Antibody variants against a Sphingobacterium nuclear transport factor 2 family protein

The target is a nuclear transport factor 2 family protein from Sphingobacterium.

Target sequence: MTTLVKTFALAGLLLTSSVSLFASEGKAPKSSEKELNKSNVENVVDAYINGTVKGETTYLNQLFDNSFTQRTQSNPTQEPIGKSAYIKHLKNLDGITYQCEVDYQMLEKSDNYSLAKVTLDFENFTRTDYVTMIQGKNGWSVKEVNSVFKNK

Starting antibody Fv, with heavy and light chains each numbered sequentially: VH: QVQLQQSGPRLVRPSQTLSLTCAISGDSVDNEYAVHSWIRQSPSRGLEWLGRTVYNPSPMNKYAVSVESRITVNPDTSRNQFTLQLNSVTPEDTALYYCARFEFNPSGDTTDFYWGQGTLVTVSS VL: QSALTQPASVSGSPGQSITISCTGTSSVFRNYEFLHWYQQHPDKAPKVLLYEVSKRPSGVSSRFSGSKSGNTASLTISGLQAEDQADYHCQSRDSSGNWVFGGGTKLTVL

The two are predicted to dock like this:
Amino acid sequence: MTTLVKTFALAGLLLTSSVSLFASEGKAPKSSEKELNKSNVENVVDAYINGTVKGETTYLNQLFDNSFTQRTQSNPTQEPIGKSAYIKHLKNLDGITYQCEVDYQMLEKSDNYSLAKVTLDFENFTRTDYVTMIQGKNGWSVKEVNSVFKNK
Amino acid sequence: QVQLQQSGPRLVRPSQTLSLTCAISGDSVDNEYAVHSWIRQSPSRGLEWLGRTVYNPSPMNKYAVSVESRITVNPDTSRNQFTLQLNSVTPEDTALYYCARFEFNPSGDTTDFYWGQGTLVTVSS
Amino acid sequence: QSALTQPASVSGSPGQSITISCTGTSSVFRNYEFLHWYQQHPDKAPKVLLYEVSKRPSGVSSRFSGSKSGNTASLTISGLQAEDQADYHCQSRDSSGNWVFGGGTKLTVL
């Protein structure tokens, strides 16, 4: 099986902050908000990495499905964290960028379902995020994240 | 119940380092949902945030621009505390210093706010 | 020269309602999740009164309410009481993640 790895996408993503307008009620977007292009699942993975690693919180509400959950598998007693709570957690890190190498590979990519393996390589450990994405009426969104930690 | 207890000197001479300690009881300084801050208050500047530390997955610090060249905030998991060091103080650093912990509770989607009792620090000869 | 502007003082009579405003730039009000109000009595540490615009911690009276419109947040105190005489501070974060406080408002109950 050929694995697709996009190790250089991080540098280019910041230059391509394109937006697609999704107005479920027909309201015009506010001038201070950018639209995330959710028609391409790789754009959603890139926005996830920028939001969770680089502190780019602009797209977080568009990125996550309303039923989103996050769980850390190395702590099995932890309750899953919902969309609102996870976004608040990420925003508390606003202005801080993790010092790690980041890449991803698509493990599954189909018409309605995709799974990305995002690897954050820190000095003393690796964090792996299994990012489940679904295609809905407004394009691709992140439905679930399971995070696993491994000591080096 | 989380509580914050401050300690440190009340008088510091100009050009010296101001060092304050905030001891935490009831929960750990390394709670990933907790933000630990130092804030000071003076009649001329009111409440002024100095800096904070977040333990996720290791200490990640951010400091106010006005003091960033002189400040260090350090968490200490072995003593369950966090400290402030402010170098090269002047009389303009005279203030009432507070430590604070803002703790996000993701399961309930609430935030708890804890403040130390305050330490009045005078910088003079 | 705070990035959040509050009136220096407000006053009211017992039983009345008052509103304290906190005005900033759009960058400071980017995420209302960080907009908090503190009550501070003389010689006491600040006490959170409202967080995330309008949420009340356990033990805070329903006489205190918060709202926002555009770049202005409002703290409303209804049924004003003598013990409400205090300083009131708003807090937010700027676009770089720095914490910012308003200049504070002294409330006098006449």

Every structure here is computed, and all statements about binding are inferred from those models rather than measured.

1. The first candidate carries heavy p.Asp109Glu in CDR-H3, where the aspartate forms a salt bridge with target Lys88. The result is a large predicted loss, and the complex cannot be modelled with confidence. Since the charge is conserved, the extra methylene probably misplaces the carboxylate or disturbs the loop.

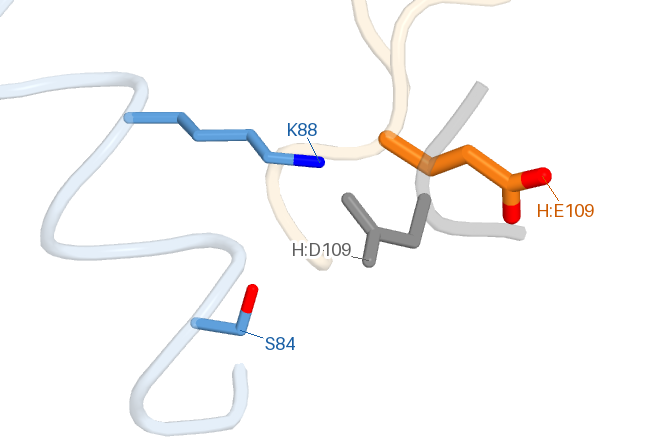
Heavy p.Asp109Glu is laid onto the earlier pose near target Ser84 and Lys88, with the old side chain gray, the new one orange and target residues blue. Here and below, any dashes link polar atoms that lie close in one sampled model; the text counts only contacts that most of the models share.

2. Heavy p.Pro106Val replaces a CDR-H3 proline that rests against target Ile81. Predicted binding falls steeply. No reliable arrangement emerges; valine is also nonpolar, so the missing property may be the proline ring's restraint on the backbone.

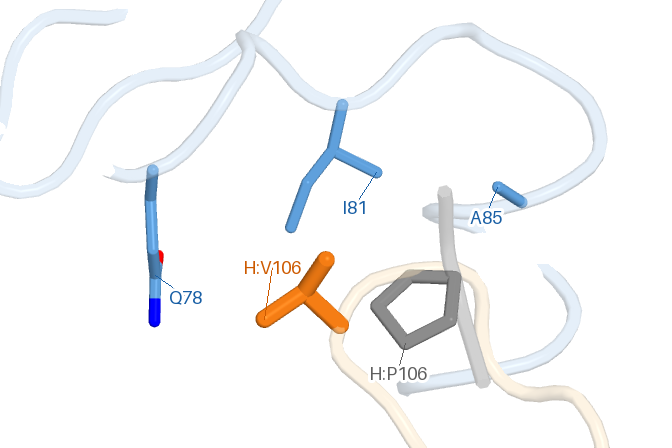
Heavy p.Pro106Val is shown with target Gln78, Ile81 and Ala85.

3. This candidate combines heavy p.Arg52His, p.Pro57Ser and p.Pro106Ala with light p.Asn31Asp. In CDR-H2, heavy Arg52 lies against target Ile96, and heavy Pro57 against target Tyr98 and Phe125. Heavy Pro106 meets target Ile81, while light Asn31 in CDR-L1 grazes target Thr57 and Lys91. Together the replacements give a large predicted loss, with no dependable model of the contacts. Removing two prolines could loosen two loops, but no single replacement can be blamed.

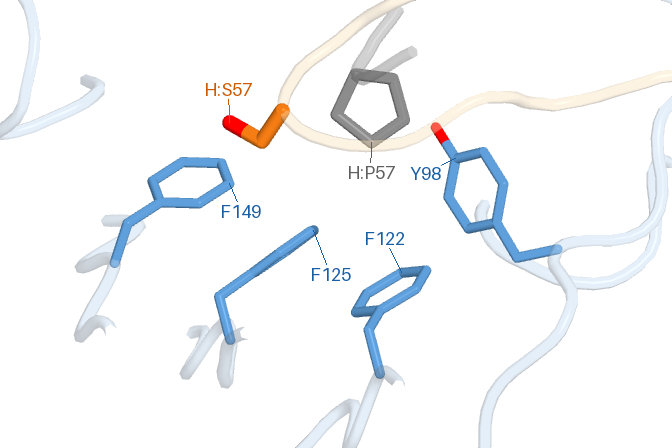
Heavy p.Pro57Ser is shown with target Tyr98, Phe122, Phe125 and Phe149.

4. Heavy p.Arg52Gln, p.Phe104Arg and p.Asp109Leu accompany light p.Lys55Gln. Heavy Arg52 touches target Ile96, and heavy Phe104 in CDR-H3 covers target Ala85 and Lys88. That lysine pairs with heavy Asp109 and sits near the like charge of light Lys55 in CDR-L2. The predicted loss is large, and the binding geometry is uncertain. Removing an acid and adding an arginine beside target Lys88 may outweigh any relief from neutralizing light Lys55, although the effects are not separated.

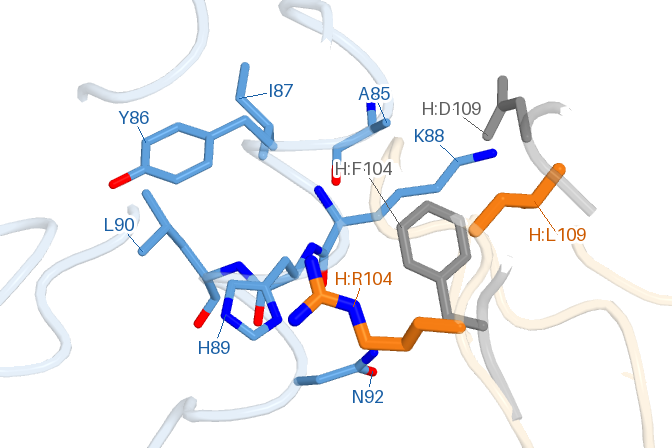
Heavy p.Phe104Arg and p.Asp109Leu are laid onto the earlier pose beside target Ala85, Lys88, His89 and Asn92.

5. Heavy p.Asn56Ile replaces a CDR-H2 asparagine that hydrogen bonds to target His89. Predicted binding is essentially unchanged, so the starting design remains the best so far. The antibody shifts position, and the isoleucine finds no lasting partner. The hydrogen bond may be dispensable, but the shift makes its worth hard to judge.

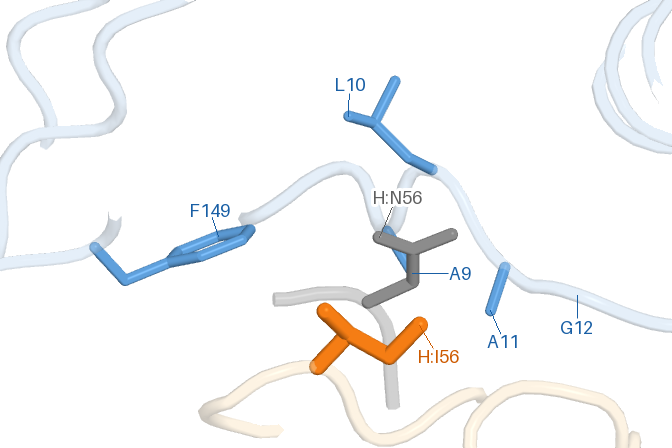
Heavy p.Asn56Ile is shown with the old binder laid onto the new pose, near target Ala9 to Gly12 and Phe149.

6. Light p.Arg93Ser shortens a CDR-L3 residue that only brushes target Lys91 and Asn92. A large predicted loss follows, leaving no trustworthy pose. Such faint contacts do not explain the size of the effect.

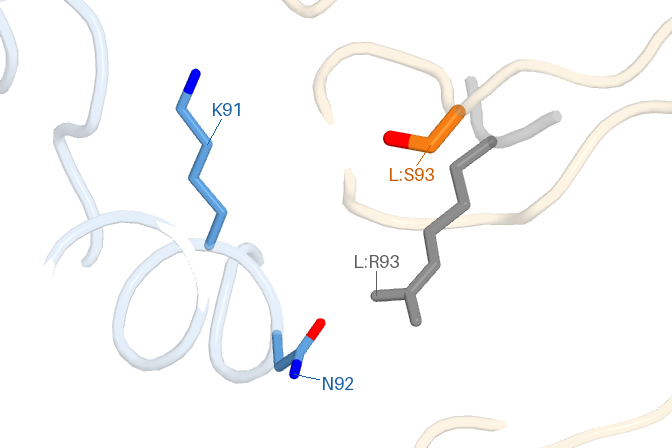
Light p.Arg93Ser is shown with target Lys91 and Asn92.

7. Light p.Arg93Glu reverses the charge of the same arginine beside target Lys91 and Asn92. This too brings a large predicted loss and an unresolved pose. Neither a small polar residue nor an acid serves here, which suggests that arginine's positive charge or reach matters.

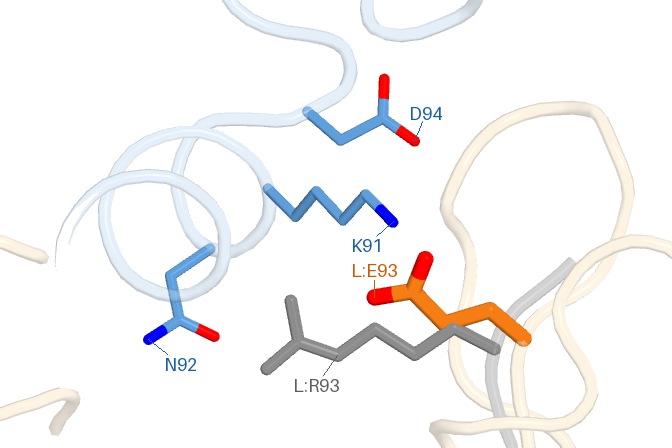
Light p.Arg93Glu is laid onto the earlier pose near target Lys91, Asn92 and Asp94.

8. Heavy p.Pro57Arg exchanges the CDR-H2 proline lying against target Tyr98 and Phe125. The predicted gain is large, and this candidate becomes the best design so far. The arginine reaches target Phe149. Heavy Glu32 and Val35 now meet target His89 and Asn92, respectively, and heavy Arg52 trades its contact with target Ile96 for a hydrogen bond to the target Asn92 backbone. Packing lapses between heavy Pro106 and target Ile81, and between light Phe34 and target Asn92. Arginine's long chain and flat tip suit aromatic surfaces, and releasing the proline may also let the loop settle differently.

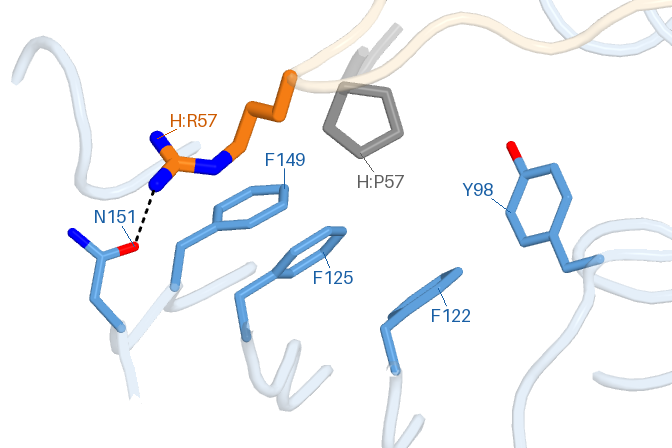
Heavy p.Pro57Arg is shown with target Tyr98, Phe122, Phe125, Phe149 and Asn151.

9. With heavy Arg57 retained, heavy p.Asp109Glu again lengthens the acid paired with target Lys88. Once more there is a large predicted loss, and the antibody cannot be placed reliably. The same result in two backgrounds suggests that this site needs aspartate's geometry.

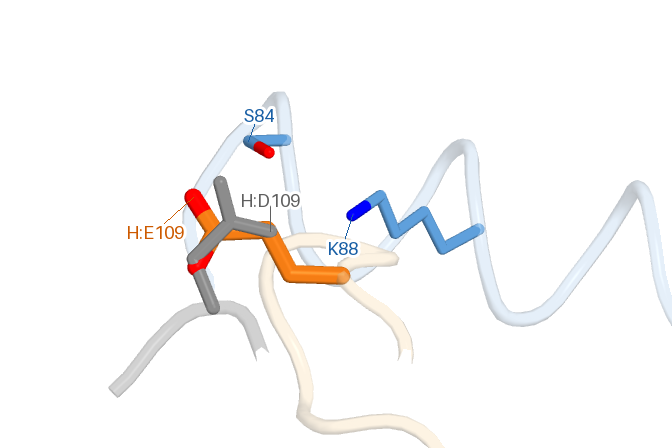
Heavy p.Asp109Glu is overlaid on the earlier design's pose beside target Ser84 and Lys88.

10. Heavy p.Met60Gly removes a CDR-H2 side chain that now contacts target Leu93, Tyr98 and Phe122. It yields a predicted gain and is carried forward. Glycine only skims target Ile96, Thr97 and Tyr98, but heavy Val54, Ser58 and Phe104 gain packing with target Ile96, Phe125 and His89, respectively. Heavy Val35 draws back from target Asn92, and light Arg30 loses a salt bridge to target Asp94. Less bulk or greater backbone freedom probably lets neighbouring residues approach the nonpolar surface.

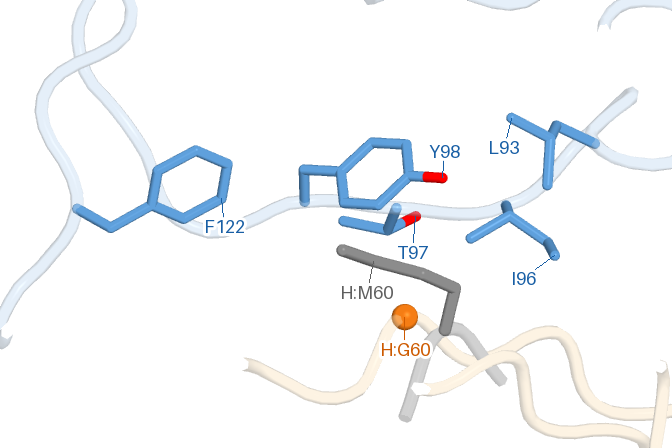
Heavy p.Met60Gly is shown with target Leu93, Ile96, Thr97, Tyr98 and Phe122.

11. Heavy p.Gly60Arg and p.Phe104Met are joined by light p.Arg93Met and p.Ser95Arg. Heavy Gly60 skims target Ile96 to Tyr98, and heavy Phe104 covers target Ala85, Lys88 and His89. In CDR-L3, light Arg93 now forms a salt bridge with target Asp94 and a hydrogen bond to the target Lys91 backbone, while light Ser95 has no regular partner. The combination produces a large predicted loss and no credible pose. Restored bulk, a missing aromatic ring and a broken ion pair are all plausible causes, but none is isolated.

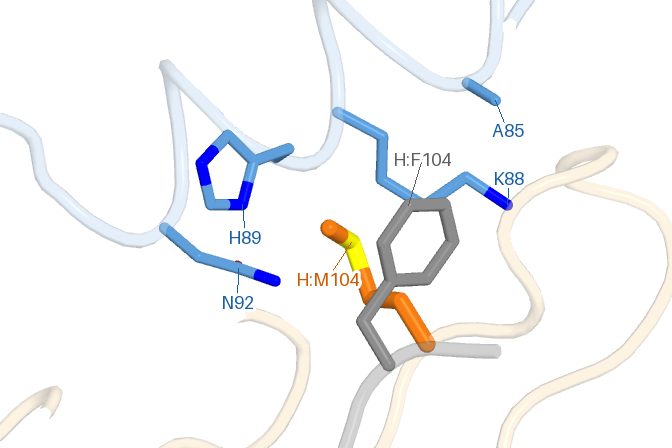
Heavy p.Phe104Met is shown with target Ala85, Lys88, His89 and Asn92.

12. Heavy p.Val35His, p.Ser58Val and p.Gly108Thr come with light p.Gly97His. Heavy Val35 in CDR-H1 grazes target Asn92, heavy Ser58 in CDR-H2 meets target Phe122 and Phe125, and heavy Gly108 in CDR-H3 makes no persistent contact. Light Gly97 in CDR-L3 just reaches target Asp94. A predicted gain makes this the best design so far, with all four replacements kept. Heavy His35 rests on target Leu93, heavy Val58 holds both phenylalanines, and heavy Thr108 remains unengaged. Light His97 lies against target Asp94 and Gly95 and hydrogen bonds to the aspartate. Light Arg93 also presses against that aspartate but gives up its bond to target Lys91, while heavy Glu32 and Val54 lose packing with target His89 and Leu93, respectively. A better match to both polar and nonpolar surfaces may explain the gain, though the credit belongs to the set.

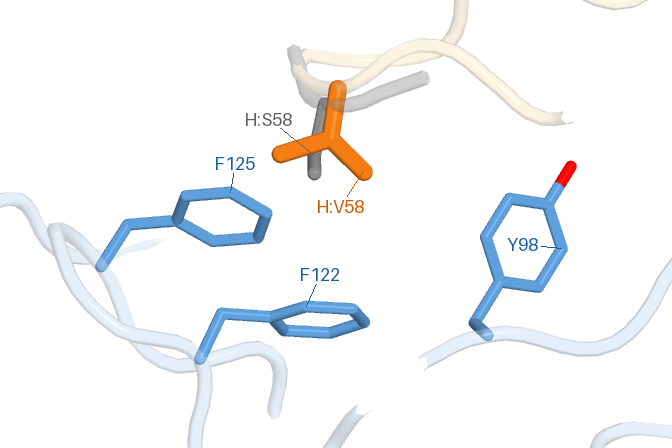
Heavy p.Ser58Val is shown with target Tyr98, Phe122 and Phe125.

13. Heavy p.Val54Arg enlarges a CDR-H2 residue in glancing contact with target Leu93, Ile96 and Tyr98. The outcome is a large predicted loss. In a shifted pose, the arginine leans on target Leu93 and hydrogen bonds to the backbone of target Asn92 and Leu93. Heavy Arg52 gains a salt bridge to target Asp94 but loses its bonds to the backbone of target Asn92 and Asp94, and heavy His35 loses its packing with target Leu93. The newcomer appears to compete for a site that its neighbours already fill well.

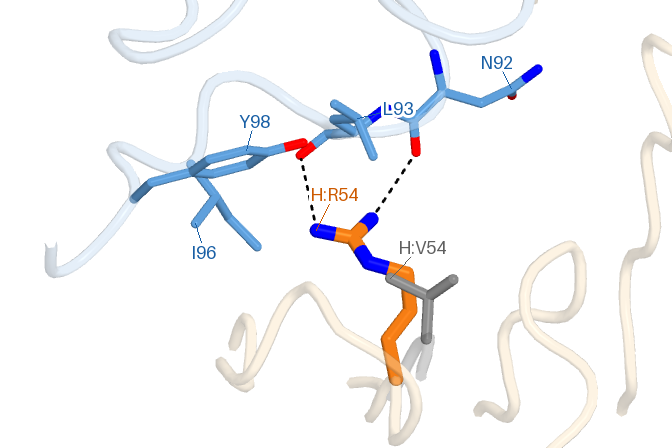
Heavy p.Val54Arg is shown with target Asn92, Leu93, Ile96 and Tyr98.

14. Heavy p.Val58Asp puts an acid where valine contacts target Phe122 and Phe125. This gives a predicted loss, so valine stays. The aspartate still touches both rings, while light Phe34 loses its packing with target Lys91. The likely cost is stripping water from a carboxylate against a nonpolar surface.

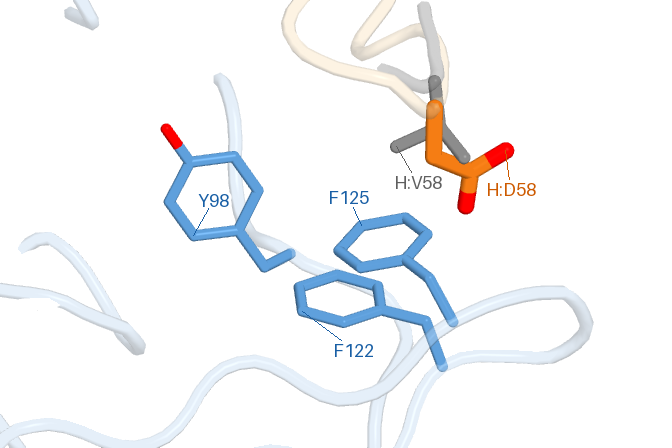
Heavy p.Val58Asp is shown with target Tyr98, Phe122 and Phe125.

The best design overall is candidate 12, a large predicted gain over the start with a confidently modelled interface. It carries heavy p.Val35His, p.Pro57Arg, p.Ser58Val, p.Met60Gly and p.Gly108Thr, together with light p.Gly97His.

Final sequence: VH: QVQLQQSGPRLVRPSQTLSLTCAISGDSVDNEYAHHSWIRQSPSRGLEWLGRTVYNRVPGNKYAVSVESRITVNPDTSRNQFTLQLNSVTPEDTALYYCARFEFNPSTDTTDFYWGQGTLVTVSS VL: QSALTQPASVSGSPGQSITISCTGTSSVFRNYEFLHWYQQHPDKAPKVLLYEVSKRPSGVSSRFSGSKSGNTASLTISGLQAEDQADYHCQSRDSSHNWVFGGGTKLTVL

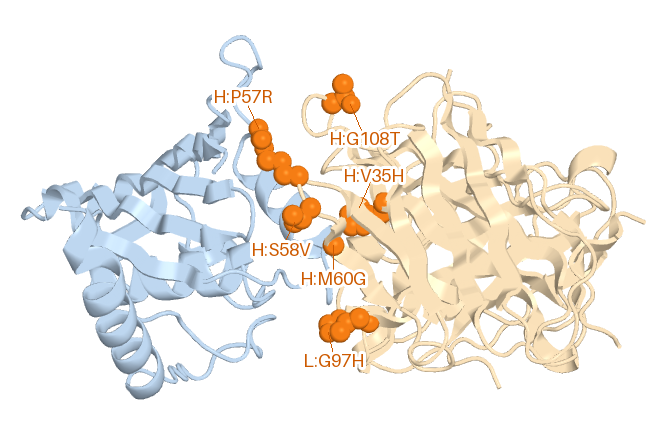
The final complex shows the target in pale blue and the antibody in pale orange, with side chains that differ from the start as orange spheres.

Along the target's helix, the predictions favor acids facing the lysines: heavy Asp109 and light Glu52 at target Lys88, and light Glu33 at target Lys91. Ring-shaped side chains supply the packing, with heavy Tyr33, Phe104 and Pro106 together covering target Ile81, Ala85, Lys88 and His89.

From target Asn92 to Ile96, they favor hydrogen bond donors that can also pack. Heavy Arg52 bonds to the target backbone, light Arg93 and His97 engage target Asp94, and heavy His35 covers target Leu93. At the aromatic patch of target Phe122, Phe125 and Phe149, they favor a long arginine at heavy 57 and a small uncharged residue such as valine at heavy 58, with glycine nearby at heavy 60.

The predictions disfavor a longer acid at heavy 109, valine in place of heavy Pro106, serine or glutamate in place of light Arg93, an acid against the target's phenylalanines, and an arginine at heavy 54, whose new contacts appear to come at its neighbours' expense.